Q: Which surface of the target does this binder cover? The target is a TIR domain-containing protein from the mussel Mytilus, and the binder is a minibinder of 69 residues.
Target sequence: MKLRHYQPLSDDFNYDAFISYSHKDIPWVKTLHDKLDSKGFSLCLYHKDFQGGMPIAECIVEAINSSRKVVFVITEDFLESSWGTYEIEMTRMHAFREGRESMVVVILRDDIEKDKLPKALKEIWSKVVCIVWPSDPDAPYNSEEKFYEKLCITLADGRKRINDDNNSNEIV
Starting binder: SREEEFLEELRGIRNYEDFERVSARFRDSPEIAAFYNRVRRAYERNGGNDEAFFIFMLNFFLLLYLLPQ

A model of the two together, with the target as the first chain:
């Protein structure tokens, strides 16, 4: 009989989220980082937080283990740069730990349809939180303001809740 | 399989030079050769940009990490 365990990782995650993005999307990711940082969220970014000298695969394991969430910024450039991953029929043993699938968040940009996503994300899609970046920043139900509200709620999942009615930013 | 061996060898790479060295030993596989050529062409189009290569390989490993067994 398989037991389900809520095994919290260390309370001392270094980052609220590790962000996966294309090299070509760095300018947009920088604005995302600055906005979330101003709201008290700590993000792990390739161009800011990784040092050379480690095997690249070990960098990913370290980032995943020190971050509560993993966020994929899906753009046309991200999809272009992930081409070829599926041309090698890879049956590698999955290293993703059971019980952490709810840690995956997808930010969709560029009006990309779900069927164009990488296979790895499609196979776990029922457990992925998906947040769409608005093409119209003032859309009544998905403005940039609403986008950040949804993203902050999502990234706060699993944090210690601060139960203080005087706080201007209550995070769940 | 030959792809599993390749992926295991790739776990130790730190940079493009390592990637070249590992890939060279697997050129007998058409699938691995195609993958190598795609990465090499992207690296050359970016002017040998090591940061872009590093980010590409990080995303590659992340997506593999998510694949179910």
């Amino acid at each position: 009989m398989k037991l389900r365990h809520y095994q919290p990782l260390s309370d001392d995650f270094n980052y609220d989220a590790f962000i996966s993005y294309s090299h070509k999307d760095i300018p947009w990711v920088k604005t995302l980082h600055d906005k979330l940082d101003s709201k008290g969220f700590s993000l792990c970014l390739y161009h800011k937080d990784f040092q050379g000298g480690m095997p690249i695969a070990e960098c990913i394991v370290e980032a995943i283990n020190s971050s509560r969430k993993v966020v994929f910024v899906i753009t046309e450039d991200f999809l272009e740069s992930s081409w070829g991953t599926y041309e090698i029929e890879m049956t590698r043993m999955h290293a993703f730990r059971e019980g952490r699938e709810s840690m995956v968040v997808v930010i969709l940009r560029d009006d990309i349809e779900k069927d164009k996503l990488p296979k790895a994300l499609k196979e776990i899609w029922s457990k992925v939180v998906c947040i769409v970046w608005p093409s119209d920043p003032d859309a009544p139900y998905n403005s940039e303001e609403k986008f950040y509200e949804k993203l902050c709620i999502t990234l706060a999942d699993g944090r210690k809740r601060i139960n203080d009615d005087n706080n201007s930013n209550e995070i769940v | 399989s030959r792809e599993e061996e390749f992926l295991e060898e790739l776990r130790g790479i730190r940079n493009y030079e390592d990637f070249e060295r590992v890939s060279a030993r697997f050129r007998d596989s058409p699938e691995i050769a195609a993958f190598y050529n795609r990465v090499r062409r992207a690296y050359e189009r970016n002017g040998g940009n090591d940061e872009a290569f590093f980010i590409f390989m990080l995303n590659f490993f992340l997506l593999l990490y998510l694949l179910p067994q």

A: Mostly a greasy one. On the target, F18, V70 and F72 on strands and I56 and I60 on a helix form its core, with M90 on a nearby loop and polar spots at S20 and Y46. The binder's fourth helix covers most of this, while its first and third helices reach the edge near target I88 and M90. Everything here is computed: the structures and the outcomes are a model's predictions of binding, and nothing has been measured.

Q: The first trial is L63->I, late in binder helix 4. What does L63 touch, and what does the substitution do?

A: L63 lies against target F72, P118 and A120. The substitution is predicted to strengthen binding, so I63 joins the reference. I63 turns to target W83 and Y86 instead, and binder E51 gains a hydrogen bond to target H23. The likely reason is that isoleucine's greasy side chain suits those two aromatic residues.

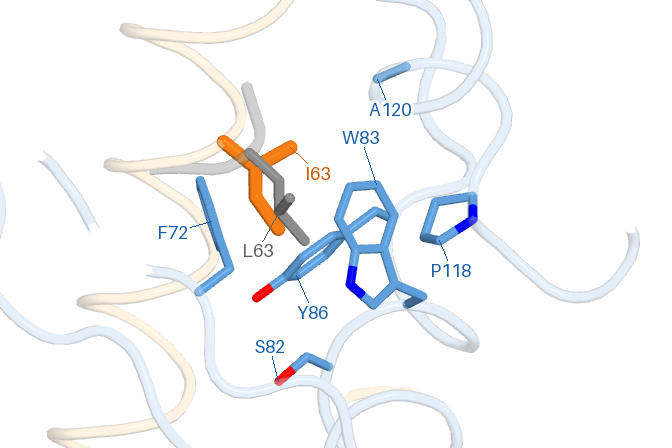
L63->I with the old side chain in gray, the new one in orange and target residues, including F72, W83, Y86 and A120, in blue. Dashes in these pictures mark polar contacts in a single prediction; the text counts only contacts that most of the models share.

Q: Next comes S1->A/F53->Y. S1 is in the loop at the binder's start and only grazes target R92; F53, on helix 4, just brushes I56. What happens?

A: Predicted binding is far weaker, and the reference stays. The model no longer settles on a bound arrangement. Such slight contacts don't explain so large a loss, and the pair can't be separated.

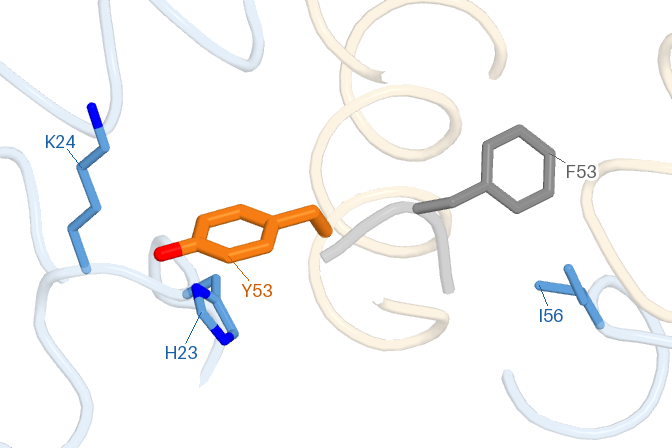
F53->Y laid onto the earlier design's pose, near target H23, K24 and I56.

Q: What about N59->P, in the middle of helix 4? N59 hydrogen-bonds to target S20 and, through its side chain, to the backbone of Y21.

A: It is expected to hurt binding badly, and N59 is kept. No dependable pose remains. Proline can't make asparagine's side-chain hydrogen bonds and tends to break helices, so either loss may be to blame.

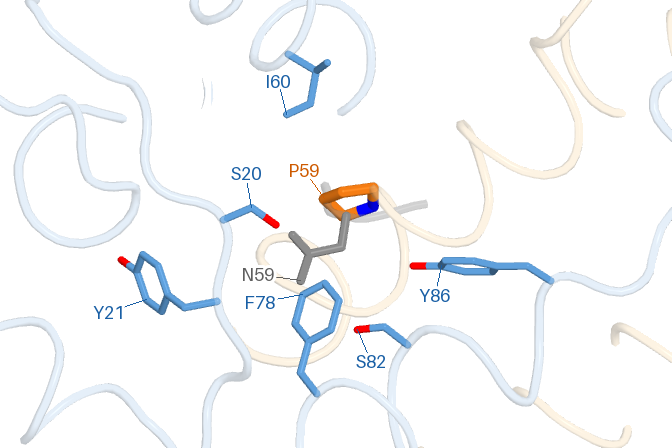
N59->P laid onto the earlier design's pose, with target S20, Y21, F78 and S82 among the residues drawn.

Q: Then N49->T/L66->E. N49 sits in a loop and scarcely meets target H23, while L66, on helix 4, is held among V70, F72, M103 and V104. Does the pair help?

A: No: predicted binding is much weaker, and the reference is unchanged. The bound pose is lost. A charged glutamate probably suits that greasy patch poorly, but N49->T came with it, so the blame isn't settled.

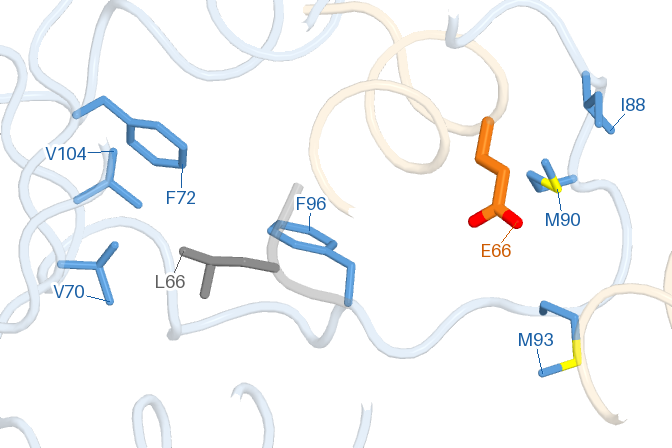
L66->E laid onto the earlier design's pose, with target V70, F72, M90 and V104 among the residues drawn.

Q: The next trial is M57->F on helix 4, where M57 rests on target I56. Does an aromatic ring do more there?

A: Predicted binding is about the same, so M57 stays. F57 still rests on I56. Elsewhere, binder F6 and F35 both reach target M90, and F35 also meets Y86, yet these extra contacts bring no predicted gain.

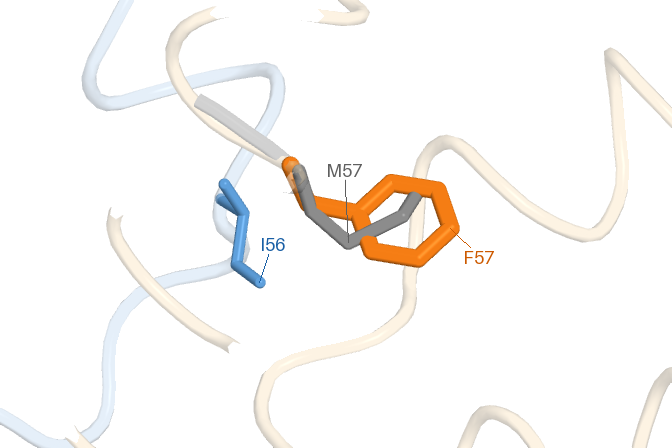
M57->F beside target I56.

Q: Now R45->E/E51->L. R45, on helix 3, has no steady contact with the target. E51, at the start of helix 4, hydrogen-bonds to target H23 and Y46 and lies against both. What is the outcome?

A: The pair is predicted to strengthen binding, and both substitutions enter the reference. E45 still has no steady contact, and L51 merely skims target I26. The contacts don't explain the gain, since hydrogen bonds are lost, and neither change can claim it alone.

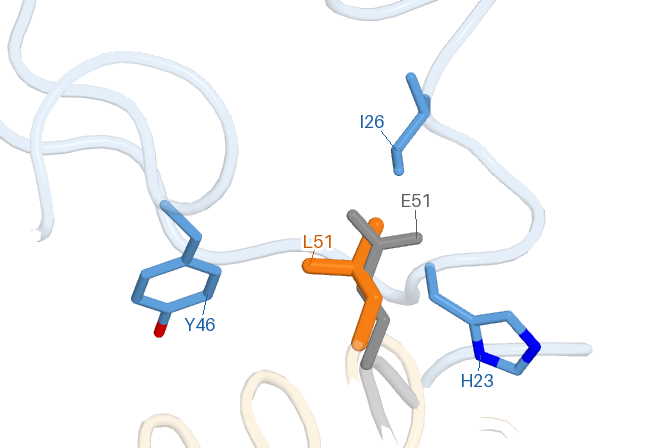
E51->L near target H23, I26 and Y46.

Q: With that reference, the trial is E31->K/L67->I. E31 is on helix 3, away from steady target contact; L67, in the loop after helix 4, sits on target F72, A120 and L121. How does it fare?

A: Predicted binding is far weaker, and neither substitution is kept. The model finds no reliable pose. Isoleucine is as greasy as leucine and the same size, so the contacts offer no clear reason.

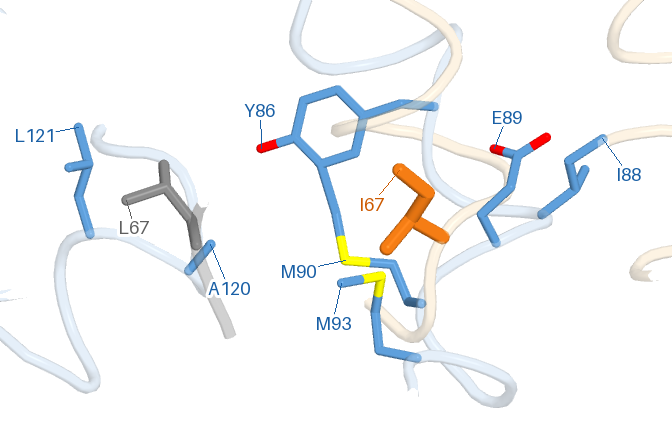
L67->I laid onto the earlier design's pose, with target M90, M93, A120 and L121 among the residues drawn.

Q: L67->I returns with a different partner in A52->Y/L67->I. A52, on helix 4, lies against target H23, and L67 has the contacts just described. Is this any better than the reference?

A: It is expected to hurt, so the reference holds. Y52 keeps H23, but I67 only grazes target M90 and A120. The whole pose shifts: binder R11 loses A57, and both R38 and F56 lose T85, while E3 gains I88. Which substitution causes the shift is unclear.

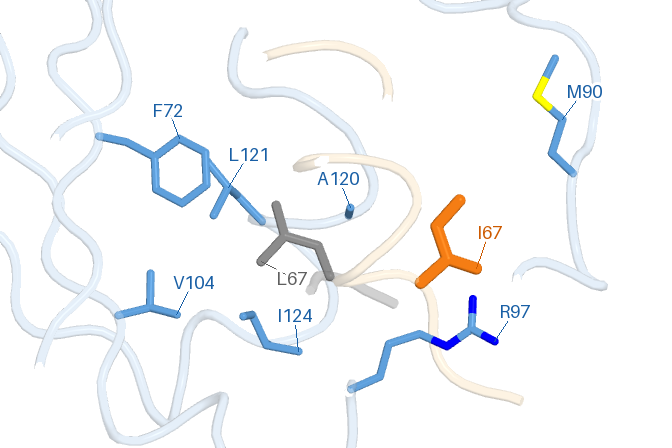
L67->I near target F72, M90, A120 and L121, among others.

Q: What does I32->P do? I32 is on helix 3 and has no steady contact with the target.

A: Predicted binding drops sharply, and I32 remains. The bound pose disappears. With no contact to lose, the likely cause lies inside the binder, because proline tends to disrupt a helix.

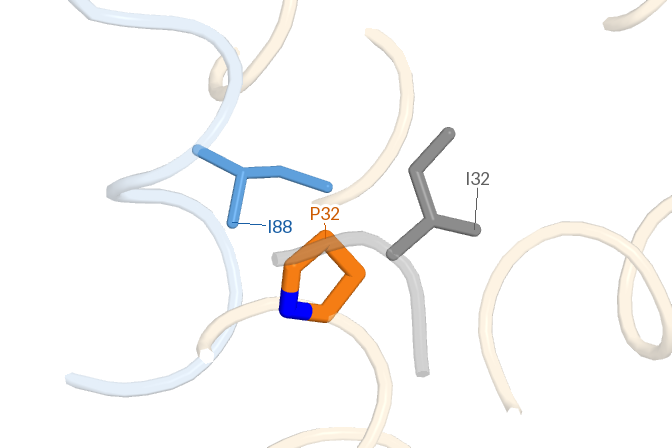
I32->P laid onto the earlier design's pose, near target I88.

Q: Next is R38->H/L64->F. On helix 3, R38's side chain hydrogen-bonds to the backbone of target G84 and lies along T85; on helix 4, L64 meets M93. What follows?

A: The pair is predicted to weaken binding greatly, and it is dropped. H38 loses the G84 bond and sits by target Y86, while F64 keeps M93. Binder F60 and I63 both lose Y86. The lost hydrogen bond may matter, but the two changes aren't separated.

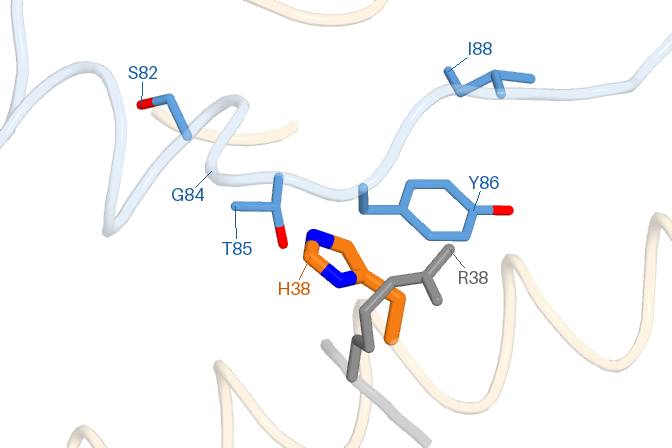
R38->H near target S82, G84, T85, Y86 and I88.

Q: Then L58->A, in the middle of helix 4. L58 touches target Y46, F50, I56 and I60. Can so much contact be trimmed?

A: Predicted binding is stronger, and A58 enters the reference. It keeps Y46 and I60 but gives up F50 and I56. Binder L51 now reaches target H47, and N59 gains a hydrogen bond to S82. Perhaps the smaller side chain relieves crowding and lets its neighbours settle.

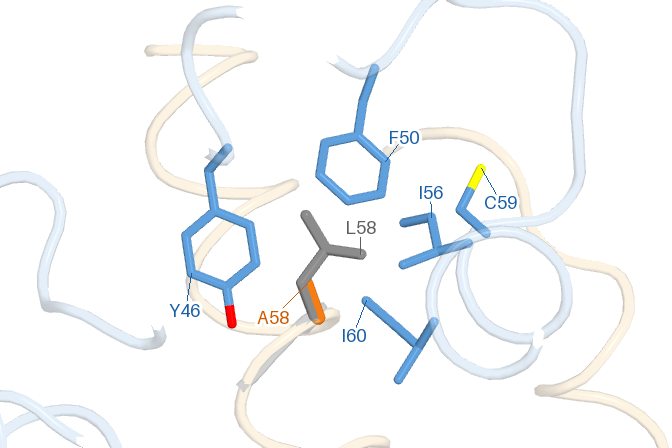
L58->A near target Y46, F50, I56, C59 and I60.

Q: The next trial is E31->A/P68->S. E31 still lacks steady target contact; P68, in the final loop, sits on target F96, A120 and I124. What changes?

A: Little: predicted binding is about the same, and the reference stands. S68 keeps only F96, and the pose shifts. Binder L51 gains H23 and I63 gains A120, but N59 loses its bond to S82 and F60 loses Y86. These gains and losses may roughly cancel.

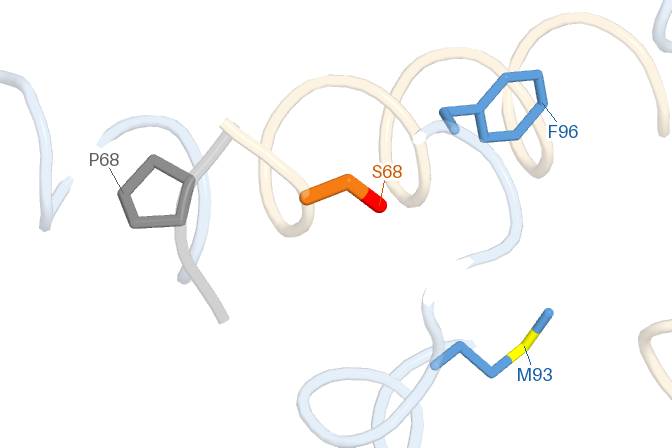
P68->S with the old binder laid onto the new pose, near target M93 and F96.

Q: What about L62->E? On helix 4, L62 is surrounded by target F18, I60, I64, V70 and F72.

A: It is predicted to weaken binding severely, and L62 stays. No trustworthy pose survives. This substitution came alone, and the likely reason is that a charged side chain is poorly suited to an entirely greasy pocket.

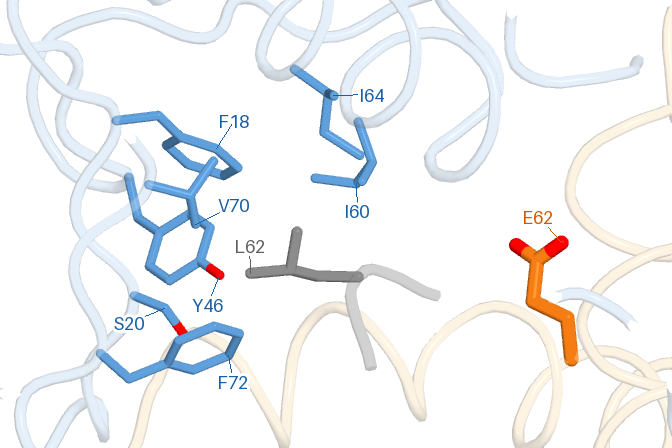
L62->E laid onto the earlier design's pose, with target F18, I60, I64, V70 and F72 among the residues drawn.

Q: Now L7->I/E31->K. L7, on helix 1, meets target M90 and M93; E31 is again without steady contact. Does binding move?

A: Not noticeably in the predictions, so the pair isn't adopted. I7 keeps both methionines, and K31 now lies against target E89, its opposite in charge. Against that, binder N59 loses its bond to S82 and Y65 loses L3.

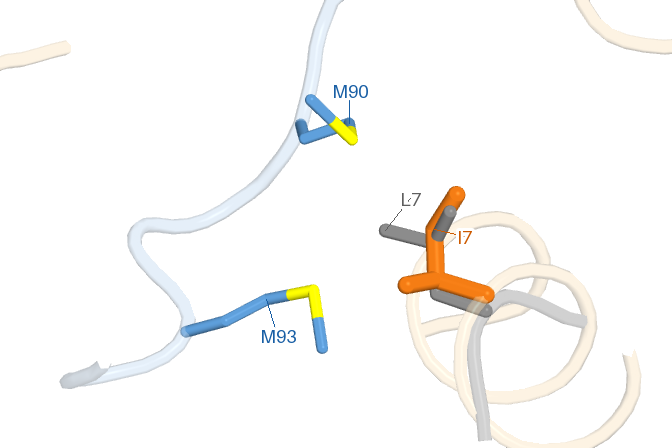
L7->I near target M90 and M93.

Q: The next trial is N37->R/A58->L, which restores the earlier leucine. N37, on helix 3, has no steady target contact, and A58 touches Y46 and I60. Which way does it go?

A: Predicted binding is weaker, and A58 is retained. L58 regains target F50 and I56, but L51 loses H47 and F56 loses T85. R37 still has no steady contact. The result agrees with the earlier gain from alanine, though N37->R may contribute.

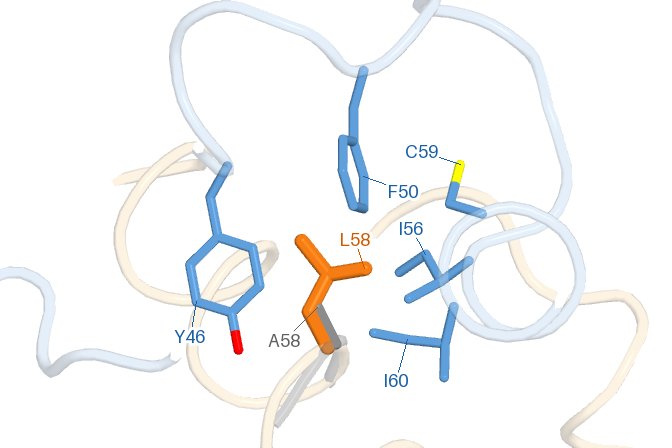
A58->L near target Y46, F50, I56, C59 and I60.

Q: What does I55->K do on helix 4, where I55 lies against target S22, H23 and Y46?

A: It is expected to hurt, and I55 stays. K55 gains hydrogen bonds to target Y21 and H23, but binder R14 loses M54 and N59 loses its packing on Y46. A charged side chain is probably costlier to bury here than a greasy one, even with new hydrogen bonds.

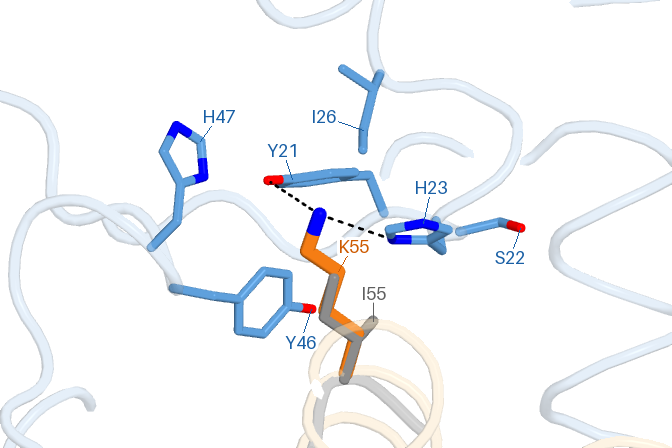
I55->K with target Y21, S22, H23 and Y46 among the residues drawn.

Q: Then F35->Y on helix 3, where F35 sits on target M90. Does the added hydroxyl matter?

A: Predicted binding is essentially unchanged, so F35 is kept. Y35 moves to target T85 and I88. Binder F53 gains I56, while F60 loses Y86 and Y65 loses L3. The ring is there in both versions, which may be why little changes.

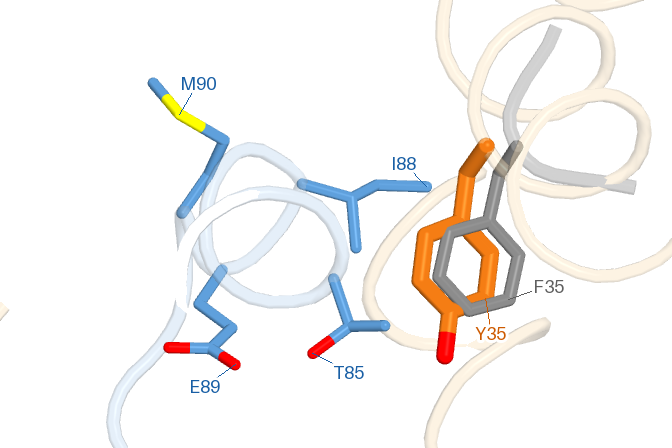
F35->Y near target T85, I88, E89 and M90.

Q: And I55->N/L62->T, both on helix 4? I55 still covers target S22, H23 and Y46, and L62 still fills the pocket of F18, I60, I64, V70 and F72.

A: The pair is predicted to weaken binding and is not taken up. N55 hydrogen-bonds to target Y46 and to the backbones of Y21 and H23. T62 keeps only F18 and F72. Threonine is smaller and more polar, so it probably fills the pocket less well, but the two effects can't be divided.

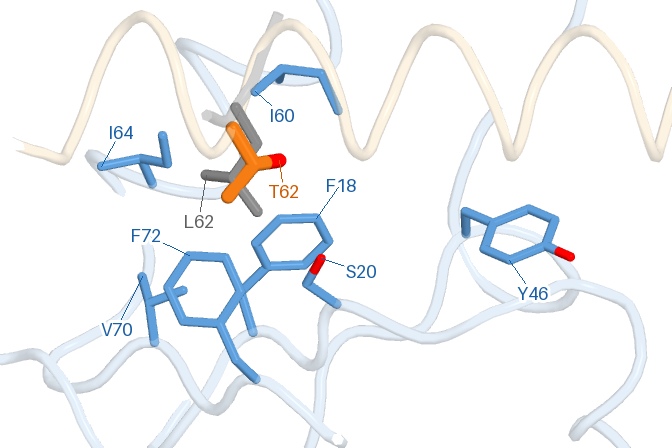
L62->T with target F18, I60, I64, V70 and F72 among the residues drawn.

Q: Which design ends up best?

A: The reference carrying L63->I, R45->E, E51->L and L58->A. Its predicted binding is far stronger than the starting design's.
Final binder: SREEEFLEELRGIRNYEDFERVSARFRDSPEIAAFYNRVRRAYEENGGNDLAFFIFMANFFLILYLLPQ

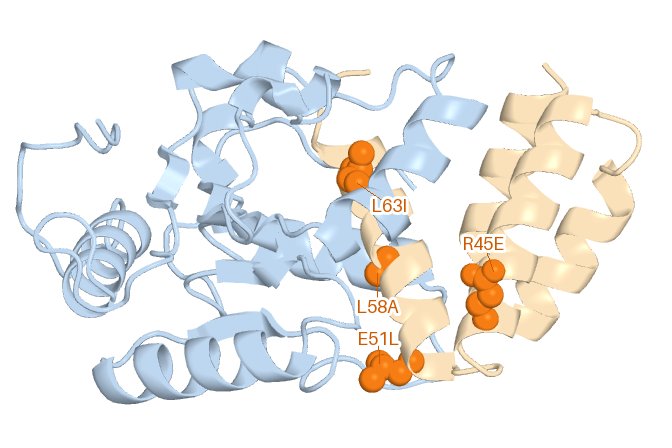
The whole final complex, with the target in pale blue, the binder in pale orange and the side chains that differ from the start as orange spheres.

Q: What, then, does this target want from a binder?

A: The predictions favor a greasy fourth helix. Position 62 needs a large greasy side chain for the pocket around target F18, I60 and F72: glutamate alone fails there, and threonine fares poorly in a pair. Position 55 also favors a greasy residue over lysine, and probably over asparagine. Isoleucine suits 63, near target W83 and Y86, and alanine suits 58, where leucine touches more but is predicted to bind less well. Leucine at 51 looks useful, though it was only tried with R45->E.

N59 supplies polar contacts to target S20 and Y21, but only proline was tried there, so the value of its side chain is unproven. Positions 35 and 57 tolerate a similar greasy or aromatic swap, and position 7 appears to as well. L67 seems best left alone, since isoleucine did poorly with two different partners.

What to avoid is charge in the greasy pocket and proline within the helices, even away from the target. Nor do the predictions favor simply adding contacts: at 58, fewer went with stronger predicted binding.